The target is a putative thiamin/hydroxymethyl pyrimidine-binding YkoF domain-containing protein from Petrotoga, and the sequence used here may be a single domain of it.

Target sequence: MLDGTNNETKKVCDFSCSMALYPLGTDDYVRIISDAIIKLRELKNIEITVGKMNTVVKGSKEDIFKAMNLITDEAQKRGSFALNITISNVCGLT

The site is largely helical, made of target residues Y29, V30, R31, I33, S34, D35, I37, I38 and R41. It also takes in V50 on a strand and the loop residues D27, D28, G51 and K52.

The binder is a nanobody of 113 residues, numbered sequentially along the chain rather than by an antibody scheme.

Starting design: QVQLQESGGGLVQAGGSLRLSCAASGNISSIFLIGWYRQAPGKEREFVAAIDDEDRTFYADSVKGRFTISRDNAKNTVYLQMNSLKPEDTAVYYCASNRAAYWGQGTQVTVSS

This is the structural model for those sequences.
Amino acid sequence: MLDGTNNETKKVCDFSCSMALYPLGTDDYVRIISDAIIKLRELKNIEITVGKMNTVVKGSKEDIFKAMNLITDEAQKRGSFALNITISNVCGLT
Amino acid sequence: QVQLQESGGGLVQAGGSLRLSCAASGNISSIFLIGWYRQAPGKEREFVAAIDDEDRTFYADSVKGRFTISRDNAKNTVYLQMNSLKPEDTAVYYCASNRAAYWGQGTQVTVSS
């Protein structure tokens, strides 16, 4: 039997990750958050949805943790911050 | 699915003024933040100014007091009024929305001394 039917079966997404970055003690938070997200868009193999309150990344576990490393690295260059993270192994809210 | 179109760039002498426009079309109801970045030759793009959906404005330190961002919701257009221009302001200016989810193609601003 040919494997044509397996090509139509999509894997449930590996992980979704909601991130909310809060630069602390600065009026410059729009720039800091926006610049960090611009860097995040350079990553491959992730789906990114930028919202008013958070940014959601979907992808493999490896790519989700790479995204977290990138965001924390960029934020730390700018100063103090808090980062709220929610990780799920279910394809996010629809 | 947002398109951004810049206009208003050009050549101006130091101390002069220009007003840039960014017309938004497409799914404009999804825009919660819109503003401007600029890129000079050999440099990275840098944040200039932004306005959010509550009309709060944000500026890079280098342009505070000289540049003013504003919005006309009836025309779906954002403006950057640039006063007291300096040669250091020479760059391609890009309109960007929702933390650079969408970019315009850029407009050249050249400030001669």

In the binder's CDR1, F32 rests on target G51 and K52, and L33 on target V30. In CDR2, D53 forms a salt bridge with target K52, while F58 lies against target Y29 and V30. In CDR3, R99 runs along target I33, S34, I37 and V50 and hydrogen-bonds to S34, A100 touches target I38, and both make backbone hydrogen bonds with target R41. From the framework, F47 meets target V30 and R31, Y37 and W103 meet target I38, and Y37 also hydrogen-bonds to target D35.

All structures and binding outcomes here are computational estimates, and none has been measured. Each candidate is built on and compared with the reference, the best design so far, which is initially the starting design.

The first candidate changes F to N at position 58 in CDR2, and is predicted to bind far worse. Asparagine keeps contact with target V30 and gains a hydrogen bond to the backbone of target D27, but it loses target Y29. The new bond apparently cannot replace the packing of an aromatic ring.

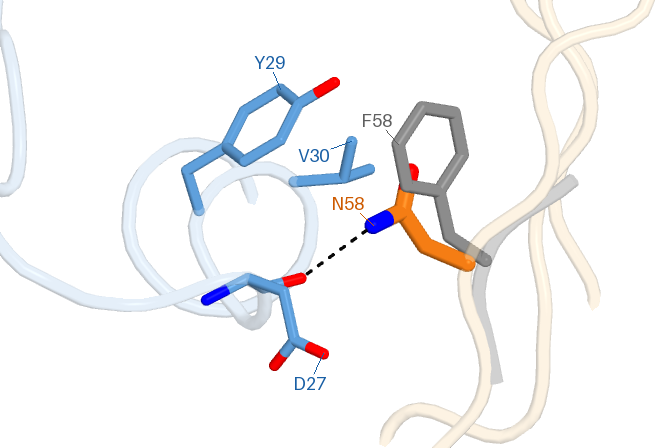
F to N at binder position 58, with the old side chain in gray, the new one in orange, and target D27, Y29 and V30 in blue. Throughout, dashed lines are the polar contacts of just the one model drawn; the discussion ignores those that don't recur across predictions.

D to R at position 53, also in CDR2, is predicted to be strongly deleterious. Aspartate pairs with target K52, whereas arginine would bring a like charge toward it. Repulsion is plausible, although the candidate cannot be placed reliably on the target.

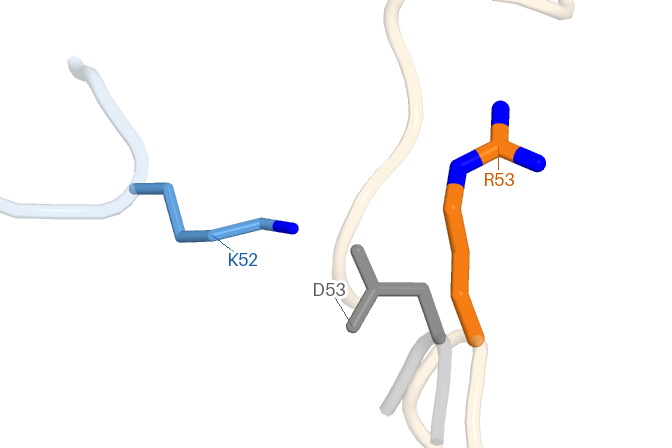
D to R at binder position 53, beside target K52.

With L to I at position 33 in CDR1, the design underperforms in silico. Both side chains touch target V30, so the contacts do not explain the difference. Isoleucine branches closer to the backbone and may fit less comfortably.

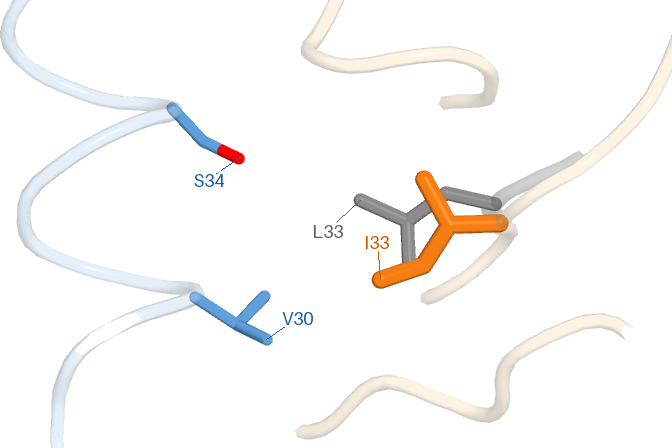
L to I at binder position 33, with target V30 and S34.

Changing F to Y at position 58 is predicted to be deleterious. Tyrosine keeps the packing against target Y29 and V30 and adds a hydrogen bond to Y29, so no lost contact accounts for the result. Stripping water from the hydroxyl may cost more than the bond returns.

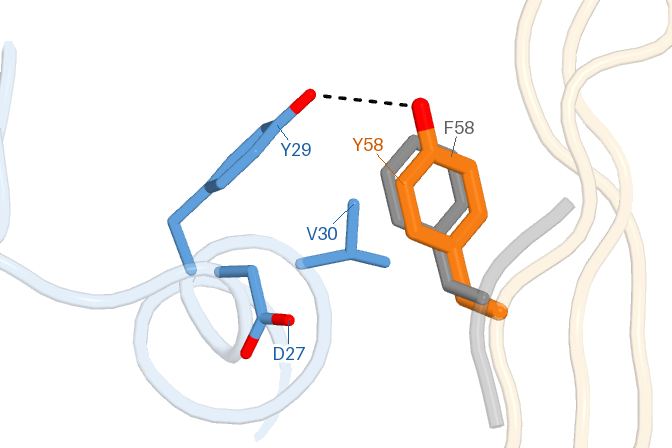
F to Y at binder position 58, with target D27, Y29 and V30.

The next candidate combines F to Y at position 32 in CDR1 with R to K at position 99 in CDR3, and is predicted to bind far worse. Its pose is too uncertain to show what becomes of the ring on target G51 and K52, or of the contacts along the helix. Both mutations look conservative, and either could be responsible.

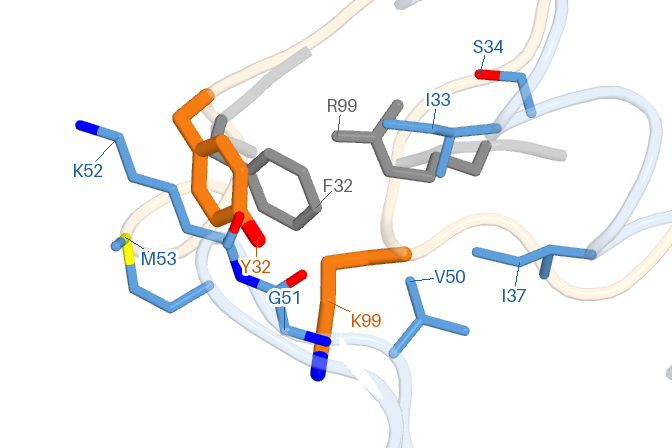
F to Y at position 32 and R to K at position 99, overlaid on the reference pose, with target I33, S34, I37 and V50 to M53.

L to N at position 33 underperforms by a wide margin in silico. Leucine offers a hydrophobic surface to target V30, which a polar amide of similar size probably cannot match. No dependable pose is available to check this.

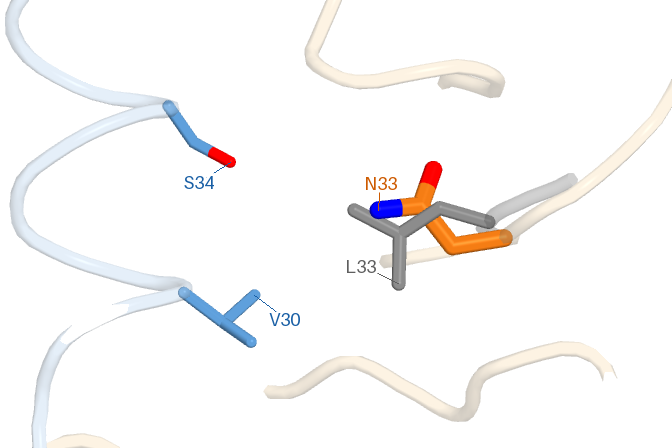
L to N at binder position 33, with target V30 and S34.

Together, F to V at position 32 and E to D at position 54 in CDR2 are predicted to be strongly deleterious. The new contacts are unresolved. In the reference, binder F32 covers target G51 and K52 while binder E54 has no steady partner, so the missing ring is the likelier cause, though it is not isolated.

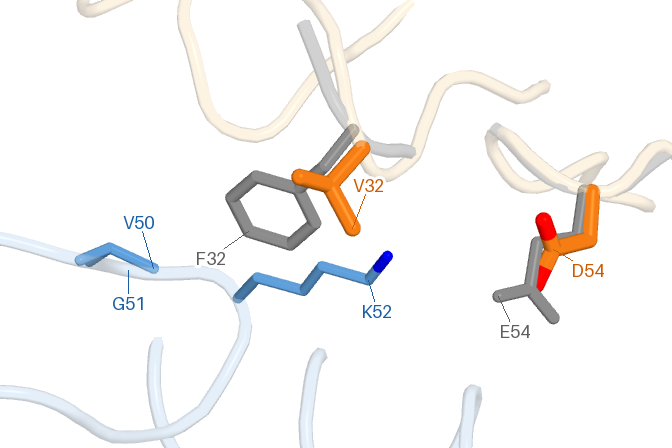
F to V at position 32 and E to D at position 54, overlaid on the reference pose, with target V50, G51 and K52.

Pairing L to V at position 33 with R to Q at position 99 gives a candidate that greatly underperforms in silico. Valine only grazes target V30. Glutamine stays against target I33, S34 and I37, but loses V50 and the hydrogen bonds to S34 and R41. Both side chains are shorter, and either loss of reach could matter.

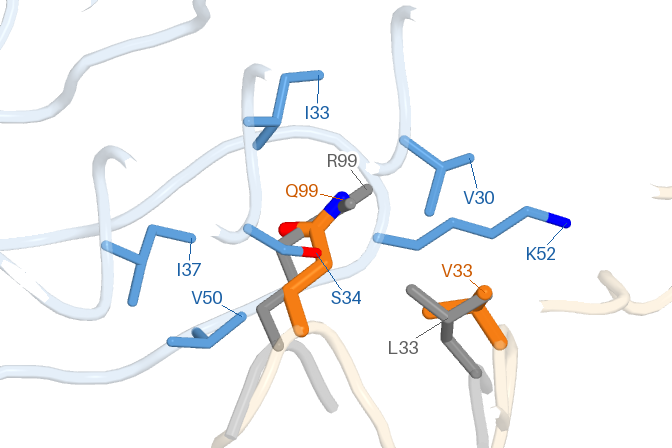
L to V at position 33 and R to Q at position 99, with target V30, I33, S34, I37, V50 and K52.

On its own, R to A at position 99 is predicted to be highly deleterious. Alanine still touches target S34 and I37, but gives up I33, V50 and both hydrogen bonds. This single mutation suggests that arginine does two jobs, packing with its long hydrocarbon stem while also supplying polar contacts.

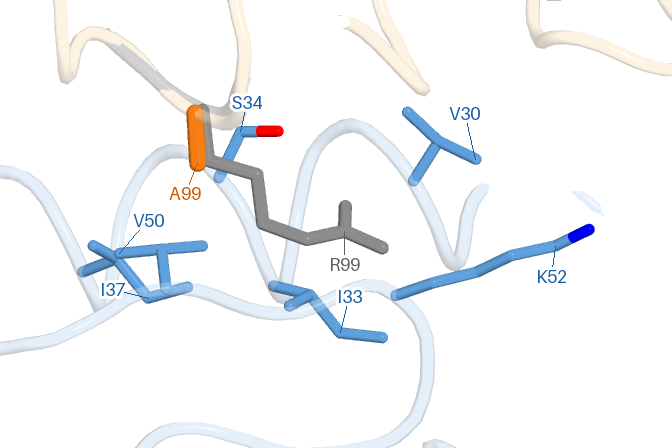
R to A at binder position 99, with target V30, I33, S34, I37, V50 and K52.

A candidate with F to Q at position 32 and E to W at position 54 is predicted to bind much worse. It has no trustworthy pose. A polar glutamine may sit poorly where the ring met the target loop, or the bulky tryptophan may crowd its surroundings.

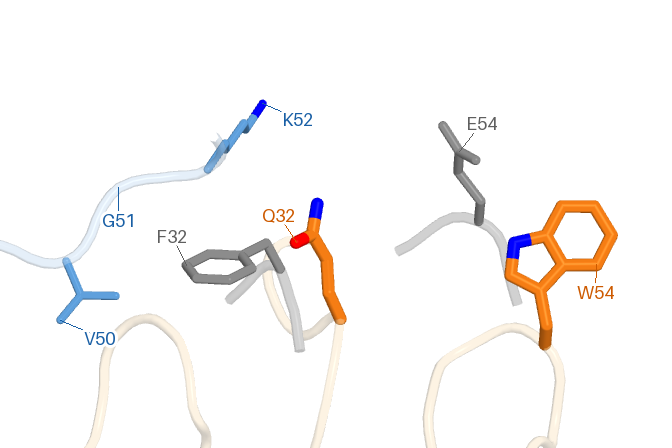
F to Q at position 32 and E to W at position 54, with target V50, G51 and K52.

With F to G at position 32 and R to K at position 56 in CDR2, the design underperforms severely in silico. Its placement is uncertain. Binder R56 only brushes target Y29 in the reference, whereas glycine removes the whole side chain lying on target G51 and K52. Suspicion falls on position 32, but the two effects cannot be separated.

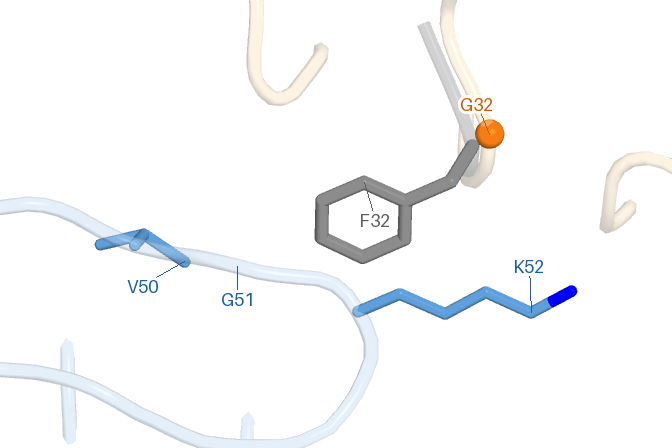
F to G at binder position 32, overlaid on the reference pose, with target V50, G51 and K52.

The next candidate combines R to S at position 56 with A to G at position 100 in CDR3, and is predicted to bind better. Serine drops the faint contact with target Y29. Glycine loses the packing against target I38 but keeps the backbone hydrogen bond to target R41. No new contact explains the gain, and neither mutation can take the credit alone. Glycine may let the loop settle more easily, or serine may relieve CDR2 of an unhelpful charge. This candidate becomes the reference, and both mutations are carried forward.

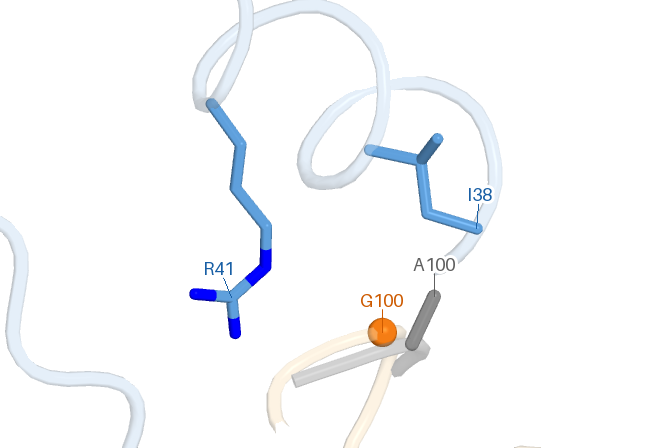
A to G at binder position 100, with target I38 and R41.

F to Y at position 32, together with G to D at position 100, is predicted to be strongly deleterious. The pose is too doubtful to show whether the contacts with target G51, K52 and R41 survive. Tyrosine at position 32 has now appeared in two unfavorable pairs, but aspartate could also disturb the CDR3 loop.

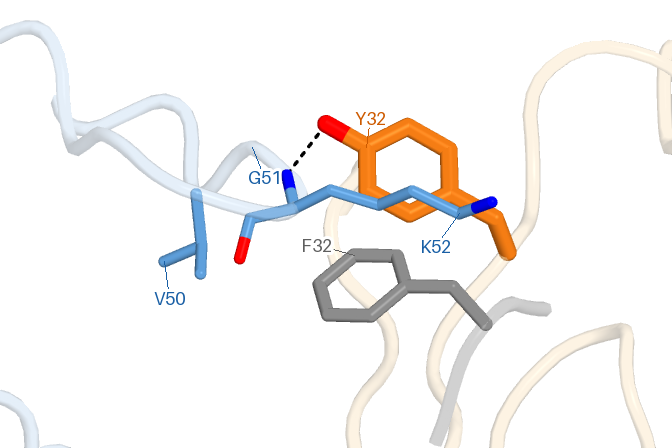
F to Y at binder position 32, with target V50, G51 and K52.

Changing D to E at position 53 and R to Y at position 99 yields a design predicted to bind far worse. Glutamate preserves the salt bridge with target K52. Tyrosine keeps arginine's packing partners and adds target V30, but loses the hydrogen bonds to target S34 and R41. Binder Y37 also trades its bond with target D35 for bonding and packing with S34. The changes around position 99 seem the likelier cause, although glutamate's extra length may contribute.

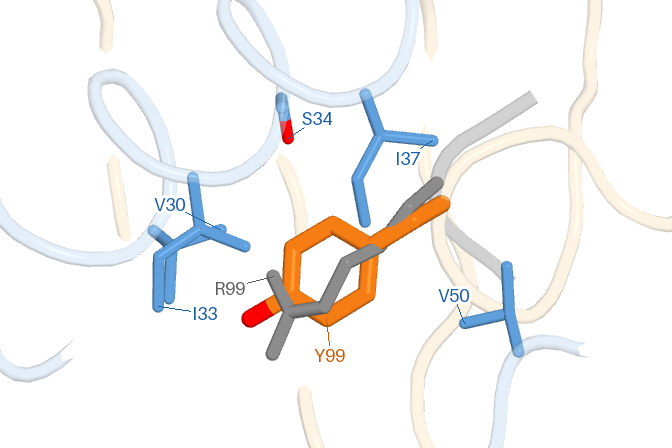
R to Y at binder position 99, with target V30, I33, S34, I37 and V50.

F to V at position 58 underperforms in silico. Valine reaches target V30 but not Y29, and binder Y37 loses its hydrogen bond to target D35. Being hydrophobic is apparently not enough here, since the smaller side chain cannot span both of phenylalanine's partners.

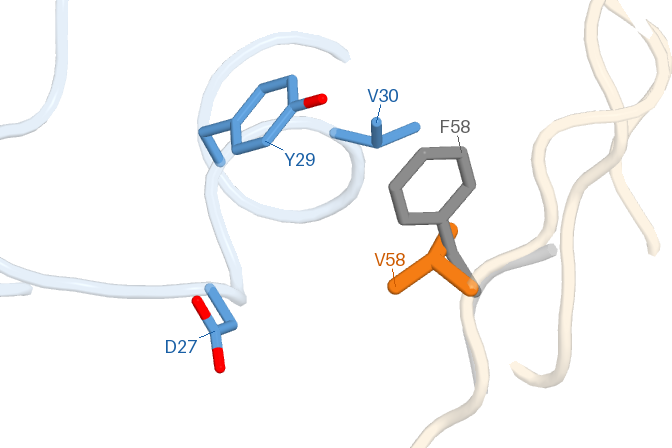
F to V at binder position 58, with target D27, Y29 and V30.

D to R at position 53, now made in the current reference, is predicted to bind worse. The salt bridge with target K52 disappears, and arginine finds no lasting partner in its place. This supports a preference for a negative charge opposite the lysine.

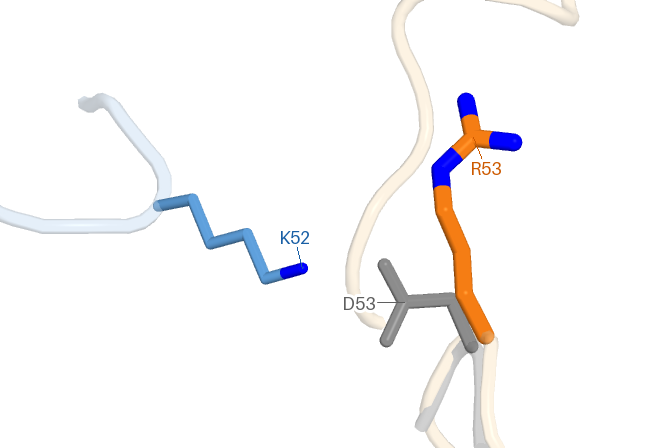
D to R at binder position 53, with target K52.

The combination of L to I at position 33 and R to Y at position 99 is predicted to be deleterious. Isoleucine still meets target V30. Tyrosine retains target I33, S34 and I37 and the backbone bond to R41, but loses V50 and the hydrogen bond to S34. Binder Y37 again switches from target D35 to S34. Isoleucine was unfavorable by itself earlier, so tyrosine need not bear all the blame.

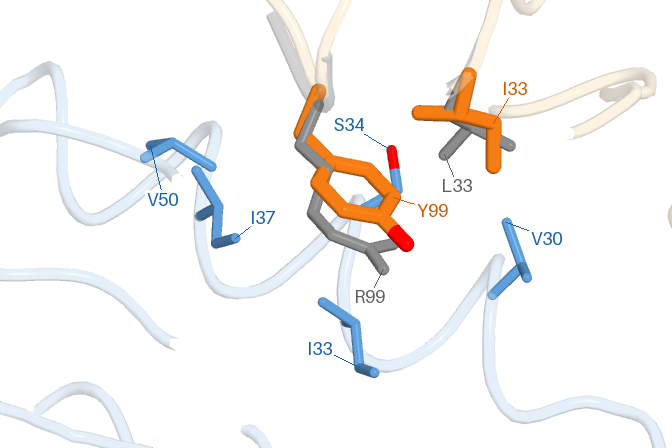
L to I at position 33 and R to Y at position 99, with target V30, I33, S34, I37 and V50.

With S to R at position 56 and R to Y at position 99, the candidate underperforms by a large margin in silico. The restored arginine brushes target Y29. Tyrosine lies against target V30, I33, S34, I37 and V50, but makes neither hydrogen bond. Elsewhere, binder Y37 moves from target D35 to S34, and binder E44 gains a salt bridge with target K39. These additions apparently do not offset the cost, to which both mutations may contribute.

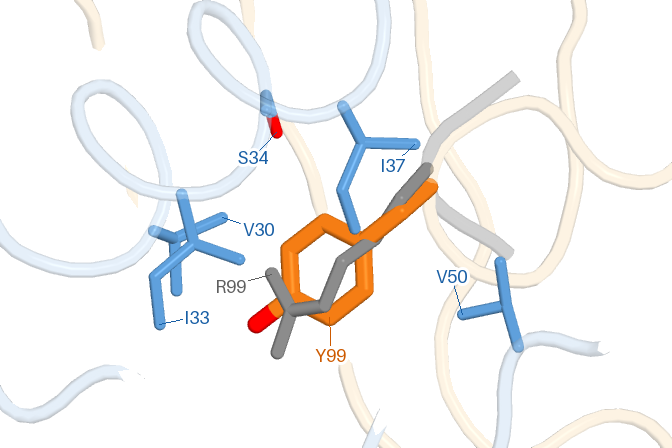
R to Y at binder position 99, with target V30, I33, S34, I37 and V50.

A to D at position 101 in CDR3 is predicted to be beneficial. Alanine hardly reaches target R41, whereas aspartate lies against it and forms a salt bridge. Binder Y37 loses its hydrogen bond to target D35, but giving the arginine a charged partner seems to outweigh that. The mutation is kept, and this candidate becomes the reference.

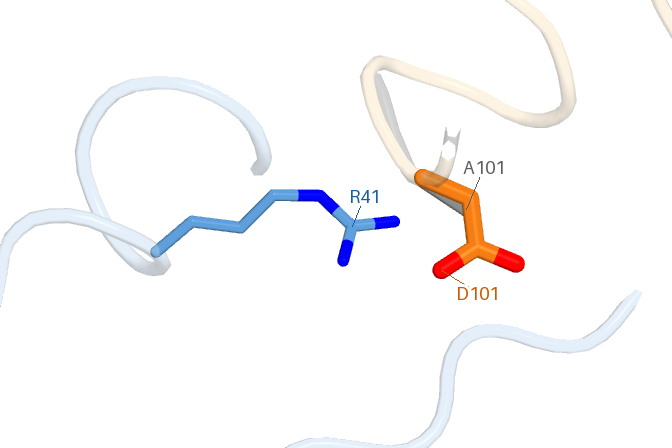
A to D at binder position 101, with target R41.

The best design overall therefore carries R to S at position 56, A to G at position 100 and A to D at position 101. It is predicted to bind far better than the starting design, and its interface is modelled with confidence.

Final design: QVQLQESGGGLVQAGGSLRLSCAASGNISSIFLIGWYRQAPGKEREFVAAIDDEDSTFYADSVKGRFTISRDNAKNTVYLQMNSLKPEDTAVYYCASNRGDYWGQGTQVTVSS

In this model, binder E54 joins D53 in pairing with target K52, and binder F32 extends its packing to target V50. CDR3 gathers around target R41, with backbone hydrogen bonds from N98, R99 and G100 alongside the salt bridge from D101.

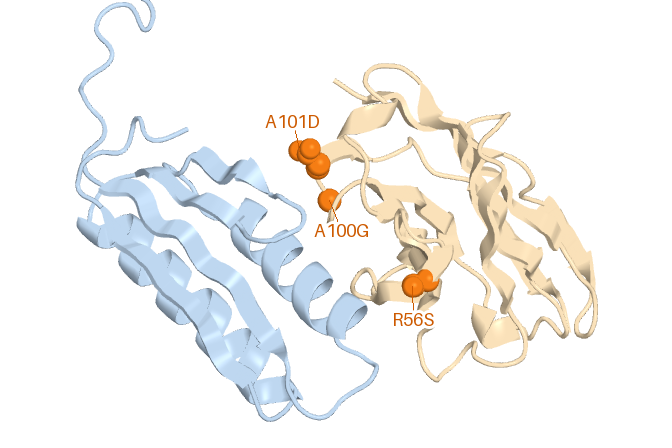
The whole final complex, with the target in pale blue, the binder in pale orange, and the side chains that differ from the start as orange spheres.

Against this target, the predictions favor closely fitted hydrophobic side chains on the helical surface, with acidic residues facing target K52 and R41. On the binder, that means leucine at position 33 against target V30, phenylalanine at 58 across target Y29 and V30, and aspartates at 53 and 101. Arginine is favored at 99, where it combines long reach with hydrogen bonding. Phenylalanine at 32 also appears important, although it is only ever changed alongside another residue. Serine at 56 and glycine at 100 are favored as a pair, while the framework aromatics Y37, F47 and W103 supply packing that no mutation tests.

The predictions disfavor a positive charge at position 53, smaller or more polar side chains at 33 and 58, and even close substitutes such as isoleucine at 33 or tyrosine at 58. Every candidate that replaces binder F32 or R99 also underperforms in silico. An added contact is not enough by itself, and the one isolated gain comes from placing a complementary charge at a position that previously did little.